# Editing a minibinder against a molybdopterin converting factor

The target was a molybdopterin converting factor from Caulobacteraceae, possibly just one domain of it.

Target sequence: MAVVKLFGAFAETAGWRDAEIDAATLDALRQVLVADHPGLVDRLDHPSTFVVLNGAILPPAARAGDRALTPTDEIAFGPPVSGG

Starting minibinder, 71 residues: PEDLLARIKDPVLRREAERTIREKGVSDEQAAIVLRVVISHPETHLNVVFPLEYAADARRKGRPFHLTVAQ

Predicted complex (target, then binder):
């Protein structure tokens, strides 16, 4: 399971800012988040959304869905603009 | 981080960075780390608010902070 951090509108939609989520890959993690919070479906896959893996900002090309996650991984999701 | 803030050419982005640094309580070291990423990656049009909020979260939790851009 990985530590997930949500910022801005992501946290507002989900109702939390930090969680441990059991997911073996990045795609599995996104599926759990969408299943629990359907309002996130369009934002999590959007190329302008910031995704940070262990302090490294992942450009869209580095966000392969089969990318493996480990229990020590930290994934942060941030909106492309601050807003409401 | 005044020297790094002066290197941000977009005055709207620079003012937003200044406001966010003050309001979120990031350290000068954290702000410098974030601003260097923003300056080094202008092609990405990085929102400065999220990276500074990410730094502030690490500070509130007493965790080390680092930020890079993956290849």
């Amino acid at each position: 399971m990985a530590v997930v951090k949500l910022f801005g509108a992501f946290a507002e939609t989900a109702g939390w800012r930090d969680a441990e989520i059991d997911a073996a890959t990045l795609d599995a993690l996104r599926q759990v988040l969408v299943a629990d919070h359907p309002g996130l479906v369009d934002r999590l896959d959007h190329p302008s959304t910031f995704v940070v893996l262990n302090g490294a900002i992942l450009p869209p090309a580095a966000r392969a869905g089969d990318r493996a996650l480990t229990p020590t991984d930290e994934i942060a999701f941030g909106p492309p603009v601050s807003g409401g | 981080p005044e020297d790094l803030l002066a290197r941000i050419k977009d005055p709207v982005l620079r003012r937003e960075a200044e406001r966010t640094i003050r309001e979120k309580g990031v350290s000068d070291e954290q702000a410098a780390i974030v601003l260097r990423v923003v300056i080094s990656h202008p092609e990405t049009h990085l929102n400065v608010v999220f990276p500074l909020e990410y730094a502030a979260d690490a500070r509130r939790k007493g965790r080390p902070f680092h930020l890079t851009v993956a290849q």

All structures were predicted, and each outcome came from comparing computed interfaces, with nothing measured.

The starting design laid helix 4 across the target's strands. Binder F50 and Y54 shared a hydrophobic patch around target F7 and V52, and Y54 hydrogen-bonded to target E74 and the backbone of target G55. Further along, D57 and K61 formed salt bridges with target K5 and D18. Just before the helix, N47 met target F50, P80 and V81, while T68 and A70 in the binder's tail paired with the backbone of target G55 and I57.

Each variant was made from the best design so far, called the reference, and compared with it. Residues are the binder's unless marked as the target's.

## 1. T44V+P51A

Our calculations indicated that T44V+P51A favored complex formation. Neither original residue had held a steady contact, but V44 now rested on target I57 and A51 on target F50. Both offered small nonpolar surfaces to nonpolar partners, and removing proline may also have relaxed helix 4. Nearby, L13 reached target V81, although N47 lost its hydrogen bond to target P80. Both edits were carried forward.

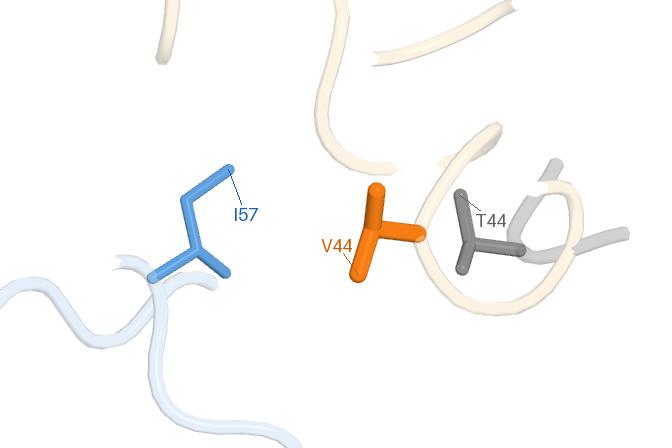
T44V beside target I57, with the old side chain gray, the new one orange and target residues blue. The close-ups each come from a single predicted structure, whose polar contacts are dashed; a bond that most other predictions lack is treated as absent in the text.

## 2. H45M+F50V

With H45M+F50V present, predicted binding appeared enhanced. Position 45 had no lasting contact before or after. The smaller V50 kept target F7 and F50, trading target G8 and P79 for G78. L67 gained target V52, while Y54 gave up its hydrogen bond to target G55. Valine may have let the helix and tail settle together more comfortably, though its effect was not isolated. This became the reference.

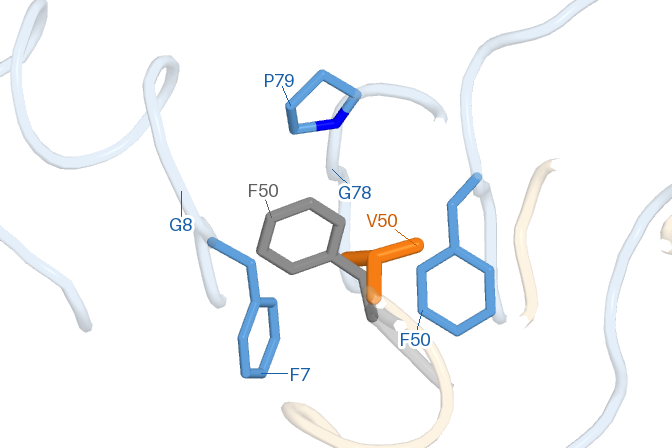
F50V among target F7, G8, F50, G78 and P79.

## 3. L13V+V50F

Next came L13V+V50F, which diminished modelled binding. The shortened V13 only grazed target V81. Phenylalanine at binder position 50 recovered target G8 and P79, and the earlier arrangement returned: Y54 bonded to target G55, and L67 left target V52. Either edit could have been costly, and neither was kept.

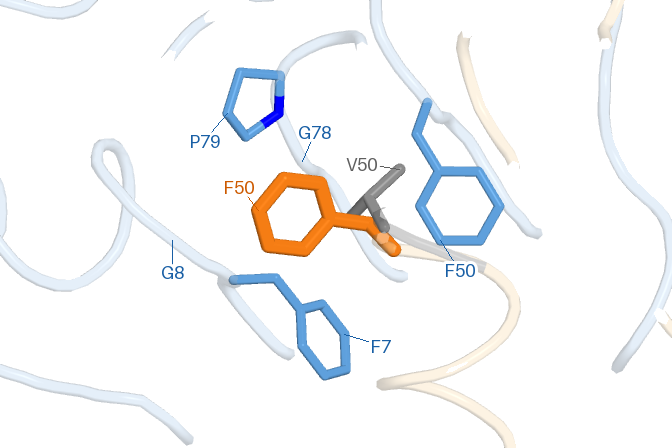
V50F with target F7, G8, F50, G78 and P79.

## 4. V50F+E53S

Swapping in V50F+E53S gave a weaker predicted binder. S53 still touched target F7, as glutamate had. The new ring extended as far as target V81, yet L67 again lost target V52, suggesting that a wider reach at position 50 came at the tail's expense. The reference stood.

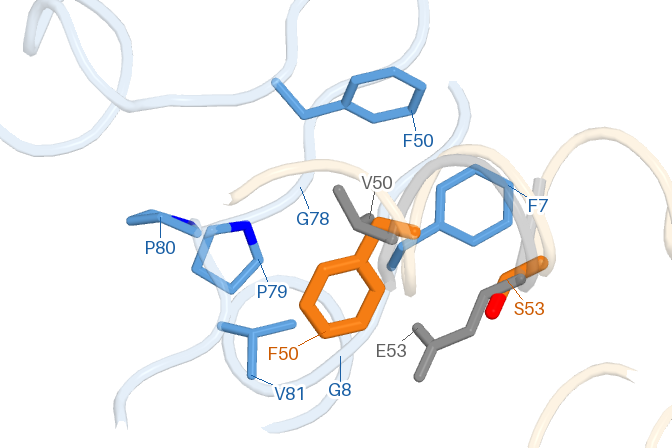
V50F+E53S near target F7, G8, F50 and V81.

## 5. L46F+Y54T

L46F+Y54T was classed as strongly reducing predicted affinity. In the reference, L46 paired with the backbone of target V81, and Y54 covered target F7, F50, V52 and A76 while bonding to target E74. The variant could not be placed reliably, so its contacts were unknown. Threonine was probably too short to do the tyrosine's work, although L46F may have contributed. Both were dropped.

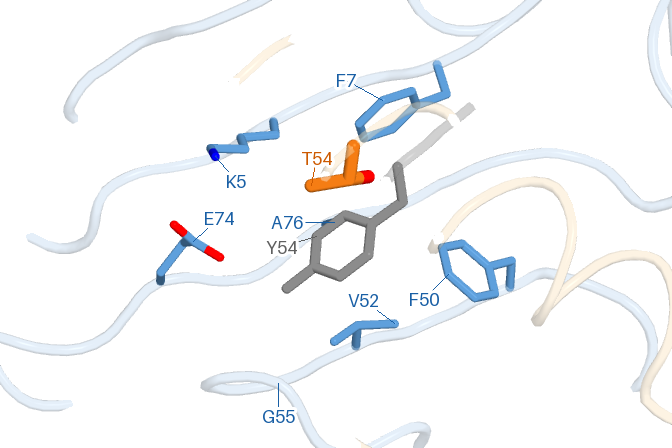
Y54T laid onto the earlier design's pose, near target F7, F50, V52, E74 and A76.

## 6. E2N+V12R+I39L

The calculations indicated that E2N+V12R+I39L favored association. Positions 2 and 39 made no steady target contact in either form, and R12 merely brushed target G84, where valine had held nothing. These contacts did not explain the gain. All three edits entered the reference.

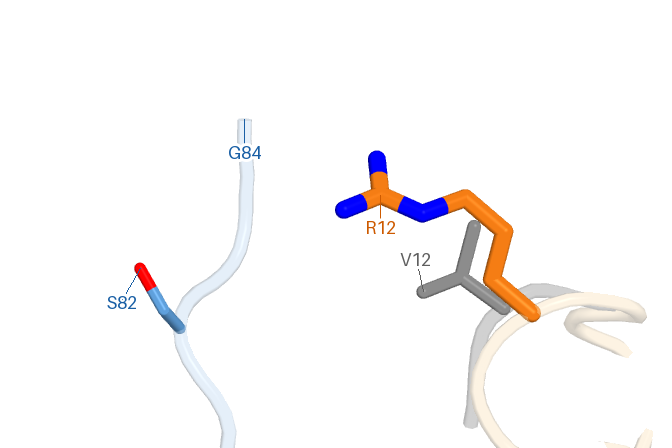
V12R near target S82 and G84.

## 7. V50F+A70L

In the presence of V50F+A70L, computed binding appeared greatly diminished. L70 retained alanine's backbone bond to target I57 and its contact with target L58, and added target A62. Phenylalanine brought the familiar rearrangement, with L67 parting from target V52. Extra bulk at both sites may have spoiled the seating, and the variant was set aside.

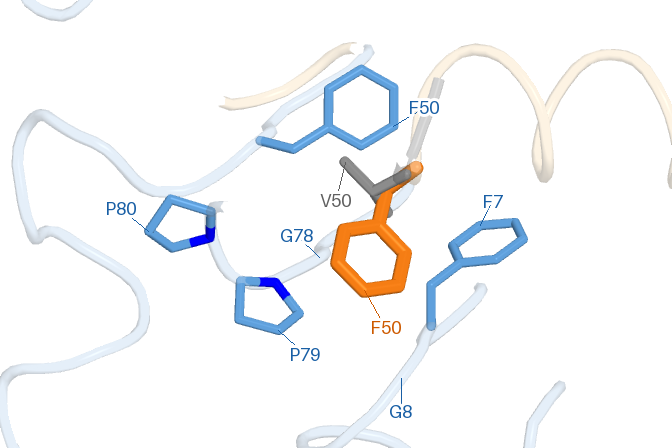
V50F against target F7, G8, F50, G78, P79 and P80.

## 8. R60Y+Q71Y

When R60Y+Q71Y was examined, predicted binding fell. R60 had no steady partner in this reference, Q71 only skimmed target A62, and neither tyrosine engaged the target. V50 even gained target P79, so the contacts offered no clear cause. Neither edit was retained.

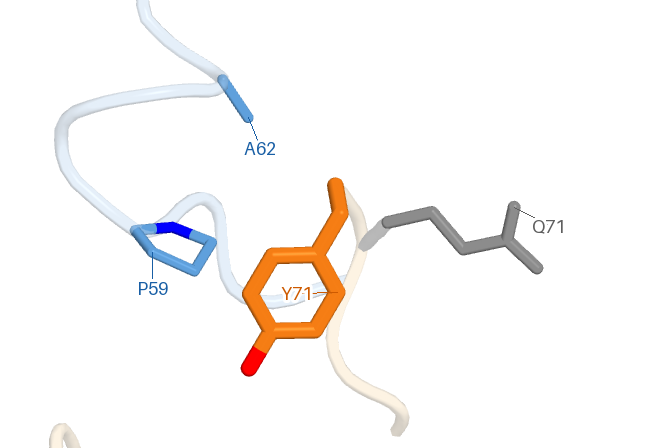
Q71Y near target P59 and A62.

## 9. V50Y+A70L

Introducing V50Y+A70L left a binder expected to be weaker. Y50 behaved like phenylalanine, reaching target G8 and P79 in place of G78 as L67 lost target V52. L70 simply repeated alanine's contacts. The pattern again hinted that a ring at position 50 was too bulky, and the reference was unchanged.

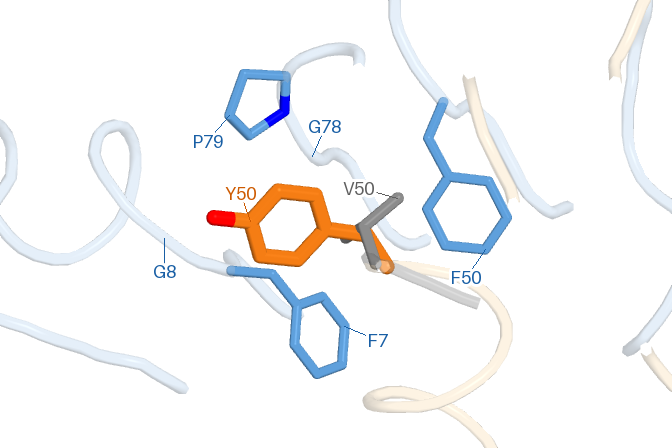
V50Y among target F7, G8, F50, G78 and P79.

## 10. A51Y+A70L

The prediction classified A51Y+A70L as sharply affinity-reducing. Y51 spread from target F50 onto target V52 and I57, but V50 lost target G78, and L70 found no new partner. A large residue at position 51 may have wedged the helix away. Every variant containing A70L had fared worse, though always with a companion edit. This pair was discarded too.

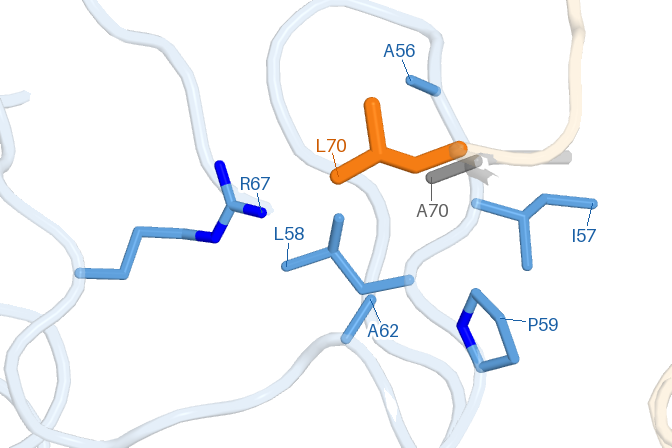
A70L beside target I57, L58, P59 and A62.

## 11. E16M+L46N+R63E

By our calculations, E16M+L46N+R63E promoted complex formation. M16 gave target V81 a hydrophobic partner where glutamate had made no steady contact, and N46 preserved the backbone bond to that same valine. Reversing the charge at the previously unengaged position 63 created a salt bridge to target K5, despite the like charge of target E74 nearby. R12 also bonded to the backbone of target S82. Any of these could have helped, and all three edits were adopted.

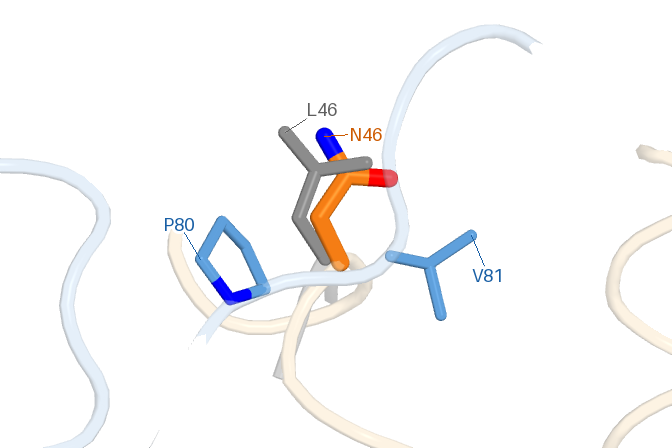
L46N alongside target P80 and V81.

## 12. V44T+N47L+A51L

With V44T+N47L+A51L, modelled binding appeared much weaker. T44 let go of target I57, and L47, although touching target F50 and P80, could not supply asparagine's hydrogen bond to the backbone of target S48. L51 reached target I57, but H66, L67 and V69 each lost a contact, as though the leucine were crowding the tail. None of the edits was kept.

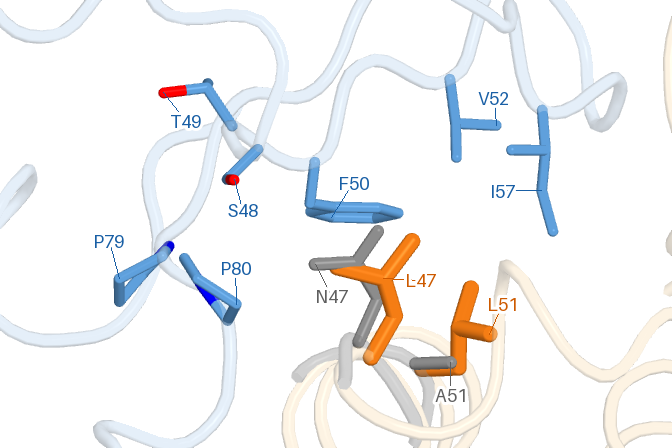
N47L+A51L near target S48, F50, I57 and P80.

## 13. N47K+V50F

The next variant, N47K+V50F, greatly diminished predicted binding. K47 lay against target S48 and F50 without asparagine's hydrogen bond. Binder F50 touched only target F7 and F50, while R12 lost its bond to target S82 and the tail lost target V52 and P59. Both flanks of the interface seemed to have loosened, and the reference stayed.

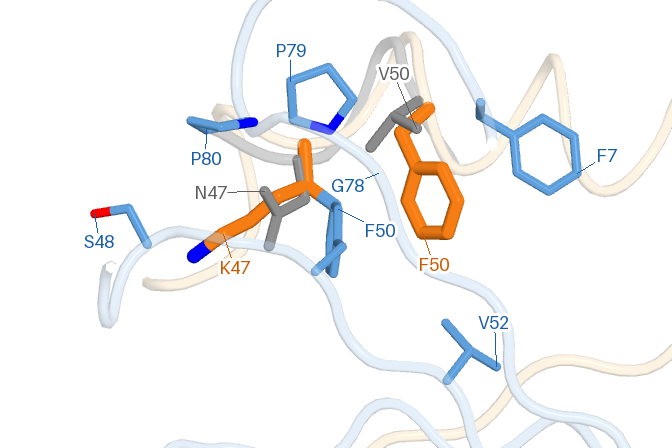
N47K+V50F with target F7, S48, F50 and G78.

## 14. R12V+N46G+N47E

Swapping in R12V+N46G+N47E produced a far weaker binder in the prediction. V12 lost the bond to target S82. E47 stayed on target F50 but lost the bond to target S48, plausibly because a carboxylate cannot donate a hydrogen bond as an amide can. G46 kept its backbone pairing with target V81, though glycine may have made the loop floppier. The edits were dropped.

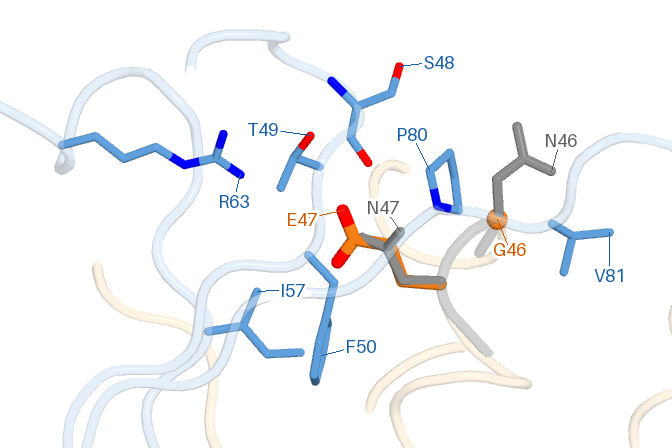
N46G+N47E near target S48, F50, P80 and V81.

## 15. Y54I+T68N

Y54I+T68N was computed to be affinity-reducing. I54 kept the tyrosine's hydrophobic partners but had no hydroxyl for target E74, and N68 preserved the tail's backbone pairing. N47 also lost its bond to target S48, and L67 left target V52. Nonpolar contact alone therefore seemed insufficient at position 54, and the reference was retained.

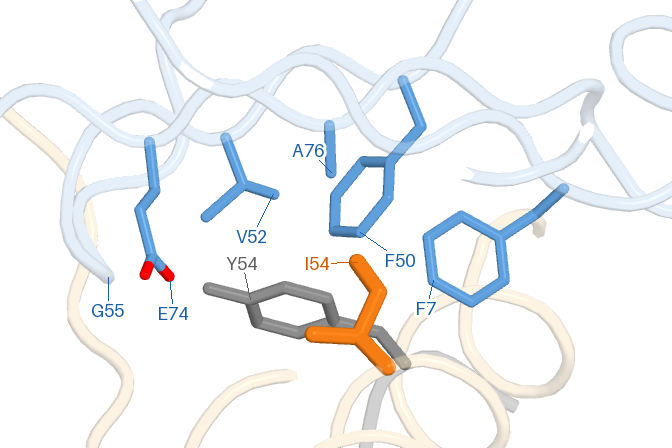
Y54I among target F7, F50, V52, E74 and A76.

## 16. V49A+E53R+K61H

Our calculations indicated that V49A+E53R+K61H disfavored the complex. A49 no longer reached target V81, and H61 forfeited the salt bridge to target D18. R53 stayed on target F7 and bonded to target S82, but R12 lost its own bond there and L67 lost target V52. The new bond apparently did not repay the losses, so the variant was set aside.

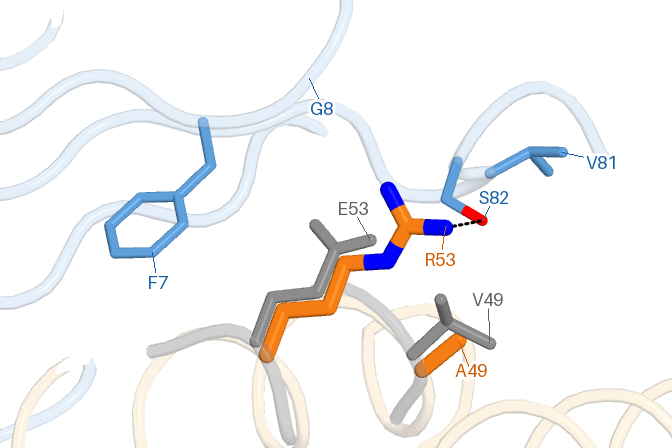
V49A+E53R near target F7, G8, V81 and S82.

## 17. H66T+T68S

In the presence of H66T+T68S, predicted binding appeared essentially unaffected. T66 lost histidine's bond to the backbone of target N54 and scarcely met target G55, suggesting that those contacts mattered little. S68 kept the main-chain bonds to target G55 and I57, which need no particular side chain. The reference was left as it was.

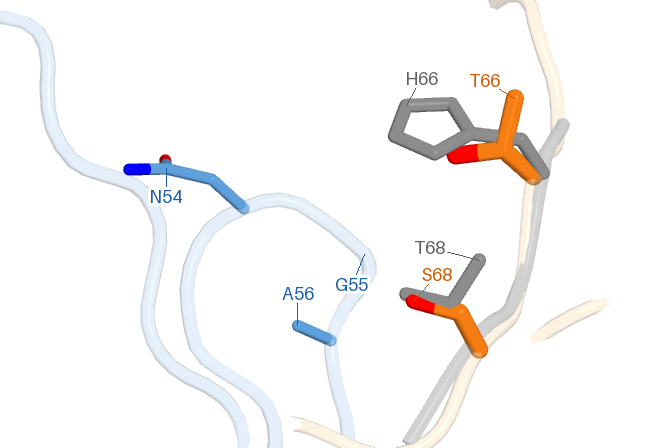
H66T+T68S beside target N54, G55 and A56.

## 18. R12Y+T68I+V69Y

On examination, R12Y+T68I+V69Y left modelled binding about the same. Y12 exchanged the bond to target S82 for contact with target V81 and G84, while M16 lost target V81. I68 kept its backbone pairing and added target A56, and Y69 lay on target I57 and P59 as valine had. Gains and losses may have balanced, and the edits were not adopted.

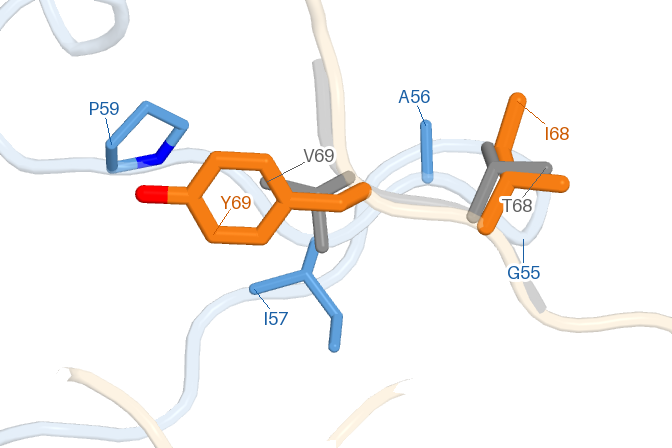
T68I+V69Y along target G55, A56, I57 and P59.

## 19. V50M+R60M+L67V

Putting in V50M+R60M+L67V yielded a weaker predicted binder. M50 added target G8 and P79 to valine's contacts, while the shorter V67 held target I57 but missed target V52. M60 removed a positive charge from beside target R17, but any relief was apparently outweighed by a poorer fit of helix and tail. The reference stood.

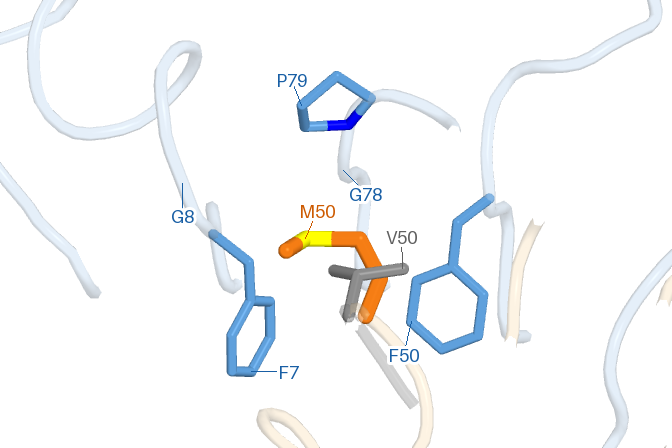
V50M among target F7, G8, F50, G78 and P79.

## The final design and what the target wants

The best design was variant 11, carrying E2N+V12R+E16M+I39L+T44V+H45M+L46N+F50V+P51A+R63E. It was predicted to bind far better than the start, and its interface was modelled with confidence.

Final sequence: PNDLLARIKDPRLRRMAERTIREKGVSDEQAAIVLRVVLSHPEVMNNVVVALEYAADARRKGEPFHLTVAQ

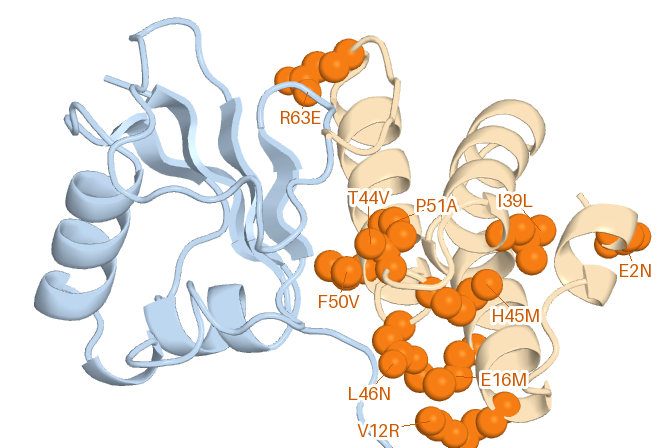
The final complex, with the target pale blue, the binder pale orange and side chains that differ from the start as orange spheres.

Because edits always came in groups, preferences at single positions remain inferences. The predictions favored a compact helical face on the patch formed by target F7, F50, V52 and A76: valine at 50, alanine at 51, and tyrosine at 54, whose ring covered the patch while its hydroxyl reached target E74. Ahead of that helix, they favored a small hydrophobic residue at 44 against target I57, and asparagine at 47 bonding to the backbone of target S48.

On one flank, the favored design surrounded target V81 with nonpolar L13, M16 and V49 and a backbone bond from position 46. On the other, L67 bridged target V52 and I57, while positions 68 and 70 paired with the target's backbone. At the rim, acidic D57 and E63 faced target K5, and basic K61 faced target D18. Positions 12, 66, 68 and 69 tolerated some variation.

The predictions argued against enlarging positions 50, 51 or 70, replacing N47 or Y54, and shortening the hydrophobic residues at 13, 49 or 67. Bigger side chains often touched more of the target in variants that fared worse. What the predictions favored was a central helix lying neatly enough for the loop and tail to keep their own contacts.